# Fitting a nanobody to a Nocardiopsaceae nucleic-acid-binding protein

This site asks a binder to handle two kinds of chemistry at once. A tryptophan, a proline and several aliphatic side chains offer nonpolar surface, while nearby carboxylates, a histidine and exposed backbone need polar partners or access to water. The target is a Nocardiopsaceae nucleic-acid-binding protein implicated in transcription termination, and the binder is a nanobody. All structures and binding outcomes here are computed predictions, with nothing measured in the lab.

Target sequence: MSPRGRMGDNSAAPVRTCVGCKSKAAQSDLIRLALDGDAVVCDHARRLPGRGAYLHPDRRCWEAAQRRQVWPRVFRVKRALDISPAAEWFAAV

Starting nanobody: QLQLVESGGGLVQAGGSMRLSCAASRNVRYYLVGWHRQAPGKQRELVAKIILSNTNYADSVKGRFTISRDNTKNTVYLQMNSLKVEDTAVYYCAASDVFTKESYWGQGTQVTVSS

Numbering runs sequentially along each chain, without an antibody scheme. In the starting model, the nanobody's CDR1 places R29 at target S28 and Y30 against target H44. In CDR2, I51, L52 and N54 gather around target P57, and S53 hydrogen-bonds to target D29. From CDR3, V98 and F99 both rest on target W89. Each design is made from, and compared with, the best one so far, which is called the baseline.

## 1. V28->I, Y30->F and N54->P

In the binder, V28 has no steady partner, Y30 lies against target H44, and N54 touches target P57 and hydrogen-bonds to its backbone. Together the changes are predicted to diminish binding, and the model cannot place the binder reliably. Proline cannot donate asparagine's hydrogen bond, which may matter, but the three effects cannot be separated.

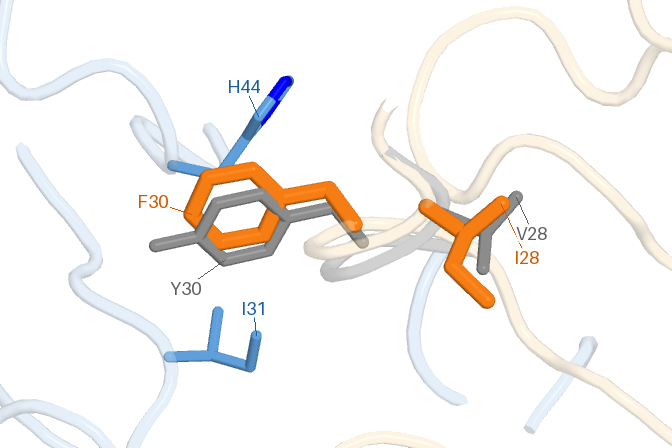
Y30->F and V28->I are overlaid on the baseline pose near target I31 and H44, with old side chains gray, new ones orange and target residues blue. Throughout, dashed lines are the polar contacts of just the one model drawn; the text counts only contacts that most of the models share.

## 2. I51->Y, S53->N and F99->L

I51 sits against target P57 and W89, S53 bonds to target D29, and F99 contacts target C42 and W89. This design is a poorer predicted binder, with no dependable docking. Reshaping two of the tryptophan's neighbors could spoil the fit, though the longer polar side chain at 53 may also contribute.

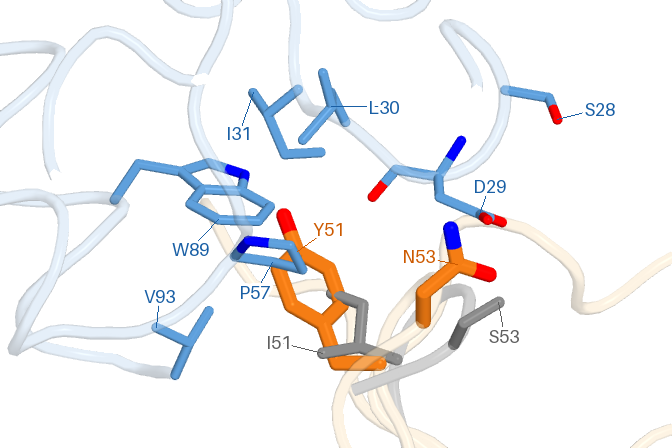
I51->Y and S53->N are overlaid on the baseline pose among target residues including D29, P57 and W89.

## 3. S53->R

The small CDR2 serine hydrogen-bonds to target D29. Arginine in its place is predicted to boost binding, and this design becomes the baseline. R53 lies along D29 and forms a salt bridge with it, so charge pairing is a likely reason. Elsewhere, binder N54 gains a hydrogen bond to target D58, and K101 takes over from V98 in touching target A92.

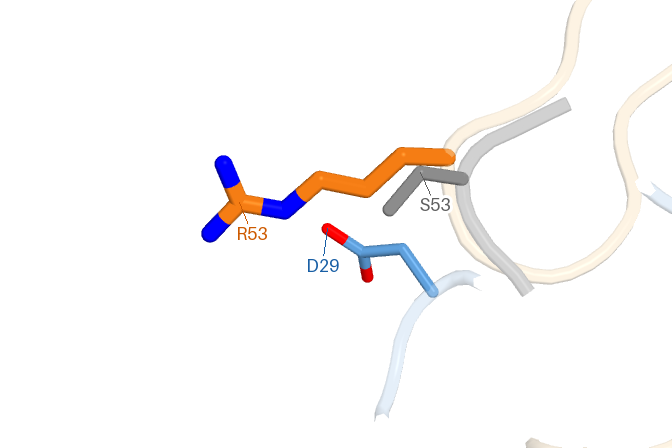
S53->R is shown beside target D29.

## 4. F99->G

In this baseline, the CDR3 phenylalanine rests on target H44 and W89. Removing its side chain leaves predicted binding about the same, and the change is not kept. G99 only grazes H44. Binder L52 picks up target L30, K101 trades target A92 for a salt bridge with E88, and N54 loses its bond to target D58. Either these shifts compensate, or the ring contributes less than its contacts suggest.

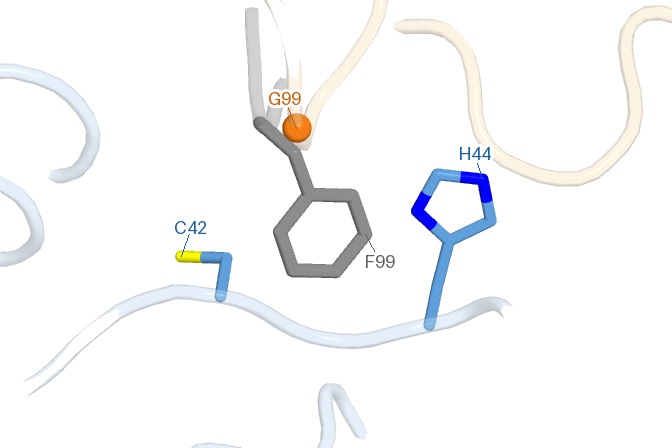
F99->G is shown near target C42 and H44, with the old binder overlaid on the new pose.

## 5. V98->P

V98 in CDR3 touches target W89 and also hydrogen-bonds to it through the backbone. The predicted effect of proline is negative. P98 contacts target H44 and W89, but the hydrogen bond is gone, while binder L52 and K101 shift as in design 4. The lost bond, or a backbone restraint that suits this version of the loop poorly, could explain the cost.

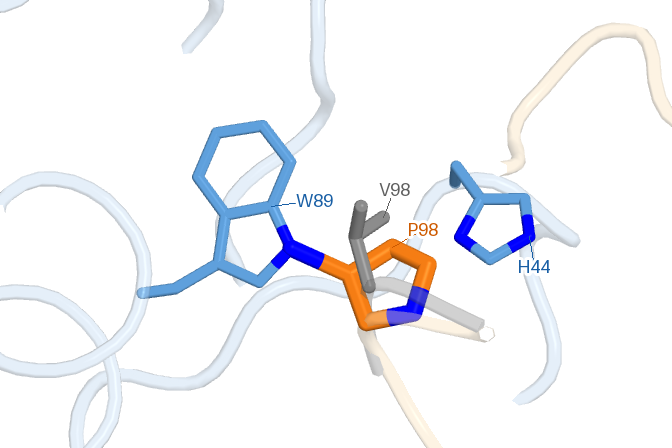
V98->P is shown near target H44 and W89, with the old binder overlaid on the new pose.

## 6. Y30->R

The CDR1 tyrosine now both leans on target H44 and hydrogen-bonds to it. Arginine is predicted to diminish binding greatly, leaving the complex without a reliable arrangement. A flexible cation is probably a poor substitute for a flat ring here, especially with target R46 nearby.

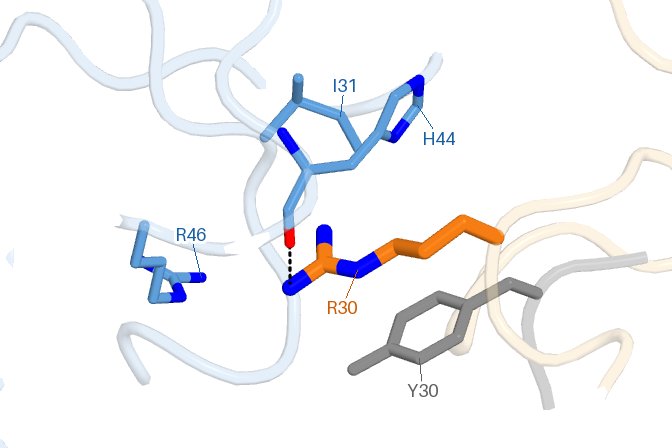
Y30->R is shown with target I31, H44 and R46.

## 7. F99->Y

This change adds a hydroxyl to the ring that lies against target H44 and W89. The result is a poorer predicted binder. Y99 leaves both partners and merely brushes target C42 and D43. Binder N54 also loses its bond to target D58, and K101 its contact with target A92. The hydroxyl plausibly displaces the ring, without the compensating contacts seen with glycine.

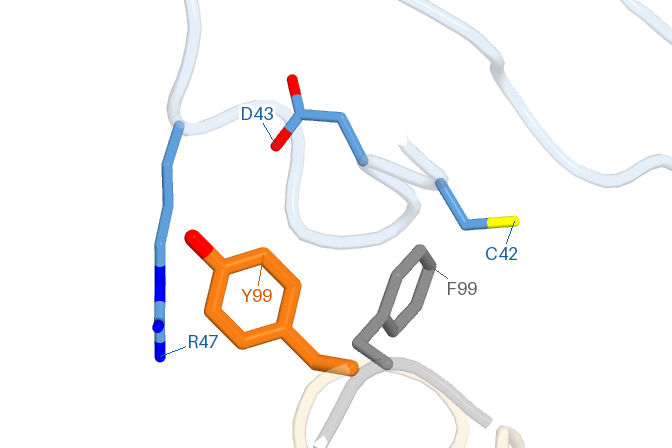
F99->Y is shown near target C42, D43 and R47, with the old binder overlaid on the new pose.

## 8. Y30->G, N54->P and K101->R

Y30 engages target H44, N54 hydrogen-bonds to target D58 and the P57 backbone, and K101 in CDR3 touches target A92. The predicted effect is strongly negative, and no trustworthy pose emerges. Losing both the ring and the asparagine's bonds seems more damaging than exchanging one cation for another, although no change is isolated.

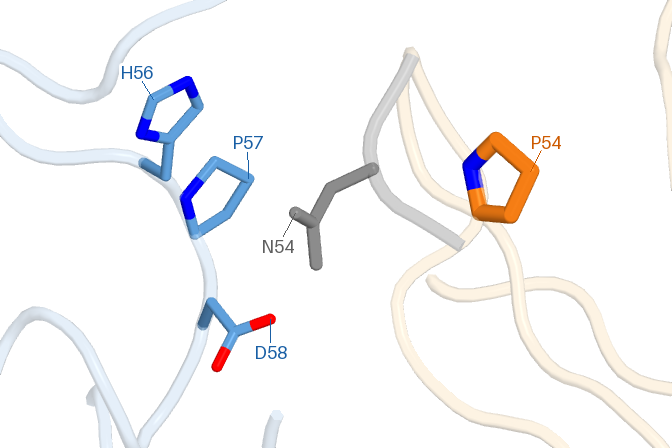
N54->P is overlaid on the baseline pose beside target H56, P57 and D58.

## 9. R29->I, Y30->F and L52->I

Binder R29 bonds to the backbone of target S28, Y30 bonds to and rests on target H44, and L52 lies against target D29. This is a far poorer predicted binder, and its placement is uncertain. Two changes look conservative, but the set removes hydrogen-bonding groups from CDR1 while moving a side-chain branch in CDR2, and those costs may add up.

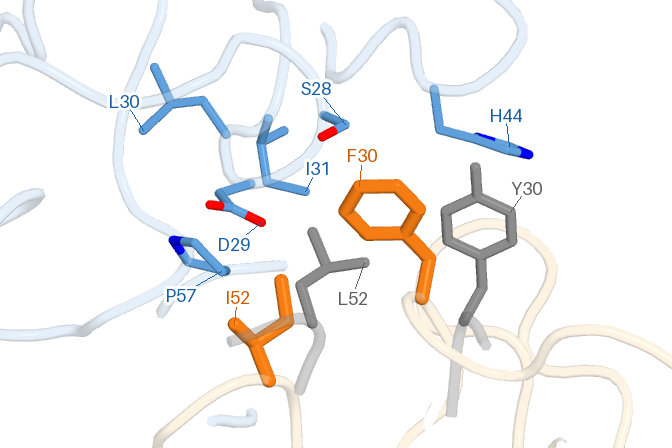
L52->I and Y30->F are shown among target residues including D29, I31, H44 and P57.

## 10. L32->V, R53->S and F99->G

L32 in CDR1 touches target V93, R53 holds the salt bridge to target D29, and F99 contacts target H44 and W89. Shrinking all three is predicted to boost binding greatly, and they are carried forward together as the new baseline.

V32 still meets V93, S53 hydrogen-bonds to D29 again, and G99 only skims W89. New contacts join binder Y30 to target I31, L52 to target L30, and V98 to target A92, as though less bulk lets the loops settle closer. Valine is a tempting explanation, since serine ranks below arginine in design 3 and glycine is neutral in design 4. It is not tested alone, however, so the credit belongs to the combination.

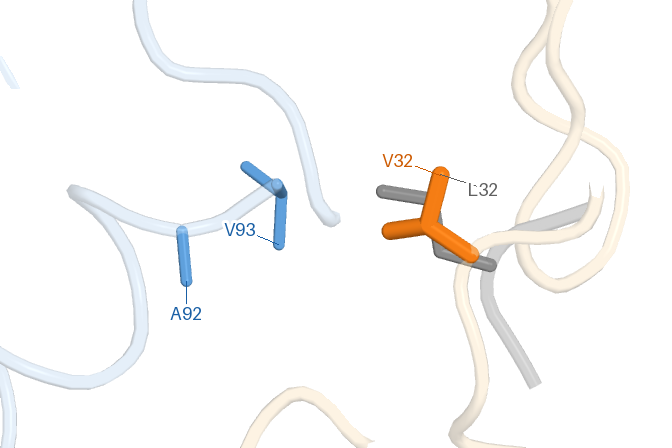
L32->V is shown with target A92 and V93.

## 11. S53->H, G99->F and K101->N

S53 bonds to target D29, while G99 has only glancing contact with target W89, as K101 does with target E88 and A92. The changes are predicted to diminish binding sharply, and the model finds no convincing complex. Returning bulk to positions 53 and 99 may undo the closer fit, and losing a positive charge near E88 could add to that.

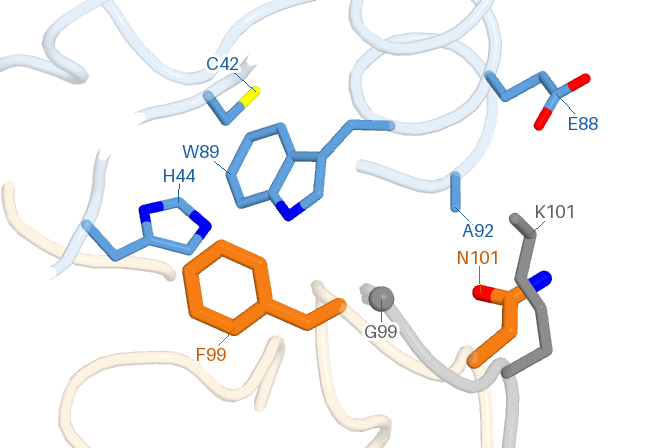
G99->F and K101->N are overlaid on the baseline pose near target H44, E88, W89 and A92.

## 12. R29->Q, V32->M and N56->T

R29 bonds to the target backbone at S28, V32 meets target V93, and N56 in CDR2 just reaches target D58 and R60. The predicted effect is large and negative, with no reliable pose to inspect. Methionine may be too long for the space at V93, or glutamine too short to reach S28.

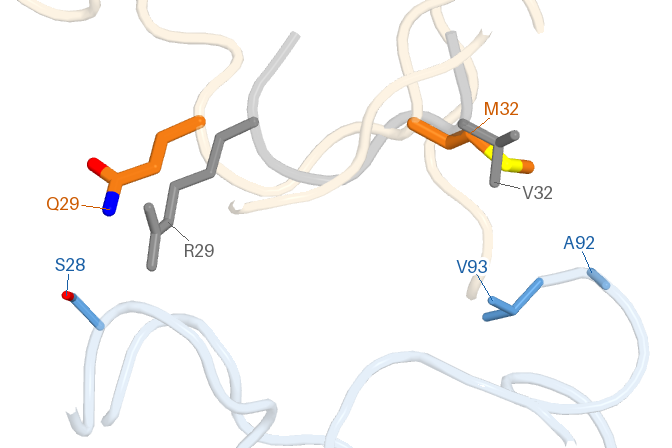
V32->M and R29->Q are shown with target S28, A92 and V93.

## 13. Y30->S, S53->Y and K101->Y

Y30 spans target I31 and H44, S53 pairs with target D29, and K101 sits loosely by target E88 and A92. This design is a much poorer predicted binder and cannot be docked with confidence. The missing ring at 30 is a reasonable suspect, given design 6, but either new tyrosine could also interfere.

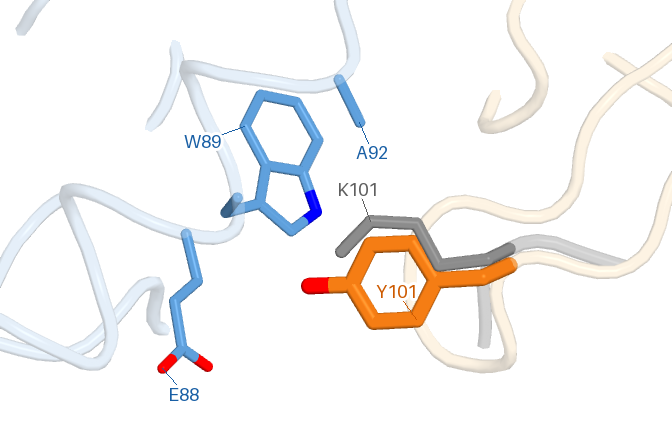
K101->Y is overlaid on the baseline pose near target E88, W89 and A92.

## 14. V32->D

Binder V32 makes a nonpolar contact with target V93. Aspartate is predicted to diminish binding severely, and the pose becomes uncertain. The two side chains are similar in size, so the likely problem is a carboxylate that must shed water against a surface offering it no polar partner.

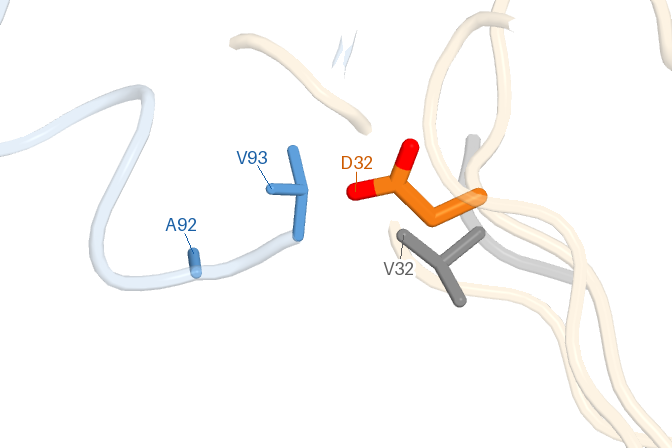
V32->D is overlaid on the baseline pose beside target A92 and V93.

## 15. V98->P

V98, now followed by glycine in CDR3, rests on target W89, A92 and V93. The predicted effect of proline is strongly positive, and this design becomes the baseline. P98 touches the same three residues, so the contacts alone do not explain the gain.

Proline may hold the loop in a shape that already fits. In design 5, where the same change is unfavorable, it sits beside F99 and costs a backbone hydrogen bond that V98 does not make here. Positions 32 and 53 also differ, so the reversal cannot be assigned to the neighboring glycine alone.

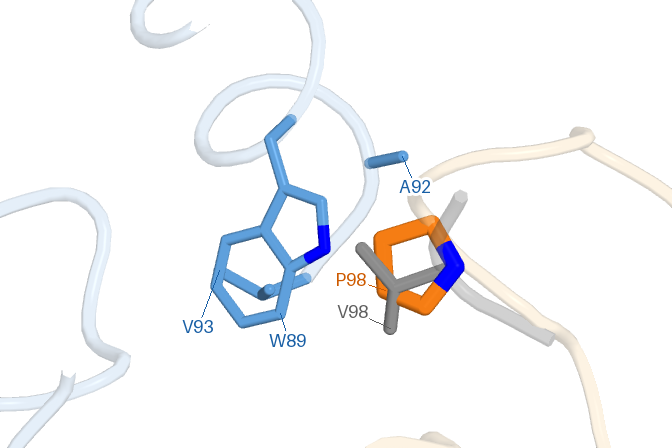
V98->P is shown with target W89, A92 and V93.

## 16. K101->L

K101 lies against target A92. With leucine, predicted binding is essentially unchanged, and lysine stays. L101 makes only marginal contact with A92, which suggests that neither the lysine's charge nor its packing contributes much in this baseline.

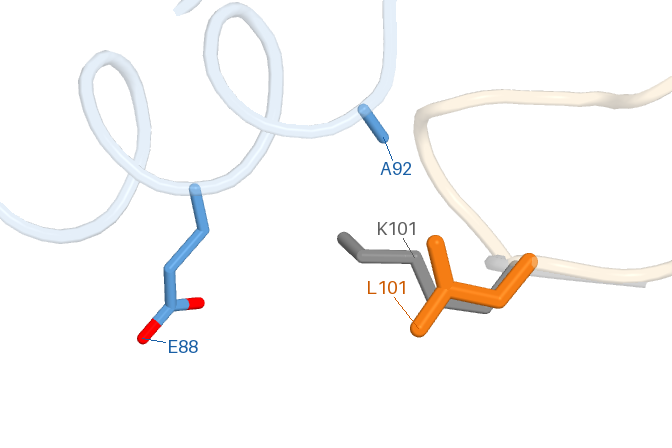
K101->L is shown with target E88 and A92.

## 17. Y30->G, N54->P and G99->F

Y30 covers target I31 and H44, N54 touches target P57 and D58 while bonding to the P57 backbone, and G99 grazes target W89. The result is a far poorer predicted binder with no well-defined placement. All three loops are disturbed, and the lost ring, lost hydrogen bond and added bulk could each be responsible.

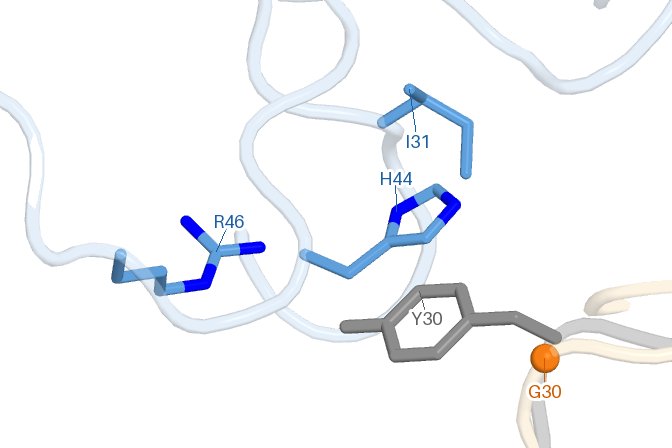
Y30->G is overlaid on the baseline pose near target I31, H44 and R46.

## 18. Y30->F

This change removes only the hydroxyl from the ring lying on target I31 and H44. The predicted effect is neutral, and the baseline keeps tyrosine. F30 retains both contacts, so the ring appears to do the work. That shifts suspicion toward the accompanying changes in designs 1 and 9, although the baselines differ and in design 9 the tyrosine has a hydrogen bond to lose.

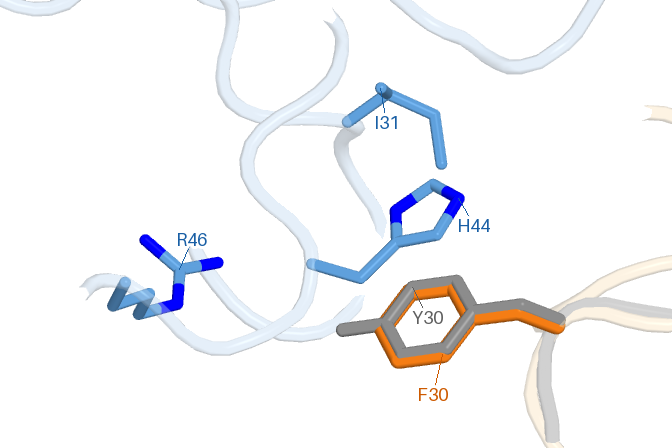
Y30->F is shown with target I31, H44 and R46.

## What this target wants from a binder

The best of the series is design 15, a far better predicted binder than the start, with a confidently modelled interface. It differs from the start by L32->V, V98->P and F99->G.

Final nanobody: QLQLVESGGGLVQAGGSMRLSCAASRNVRYYVVGWHRQAPGKQRELVAKIILSNTNYADSVKGRFTISRDNTKNTVYLQMNSLKVEDTAVYYCAASDPGTKESYWGQGTQVTVSS

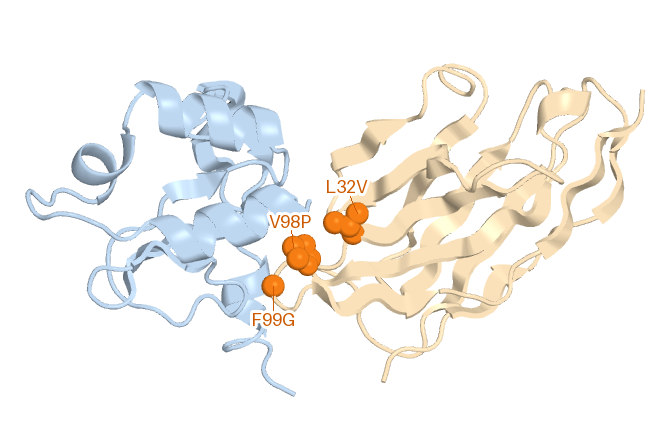
The final complex is shown with the target pale blue, the binder pale orange and side chains that differ from the start as orange spheres.

The predictions favor compact nonpolar side chains against the target's W89, A92 and V93 patch: valine at binder position 32 and, in the setting of V32, S53 and G99, proline at 98. At position 30 they favor an aromatic ring over target I31 and H44, with tyrosine and phenylalanine about equal.

Binder I51 and L52 supply packing around target P57, while R29, S53 and N54 hydrogen-bond to the target's S28 backbone, D29 and P57 backbone, respectively. Of these five positions only 53 is varied alone, so the case for keeping the others rests on contacts and combined changes. Arginine at 53 helps in the starting background, but serine serves in the best design. Position 101 tolerates leucine as well as lysine.

The predictions argue against aspartate at 32, arginine at 30 and tyrosine at 99. Less directly, they disfavor proline at 54, small residues at 30 and renewed bulk at 32, 53 and 99 once the compact arrangement is in place.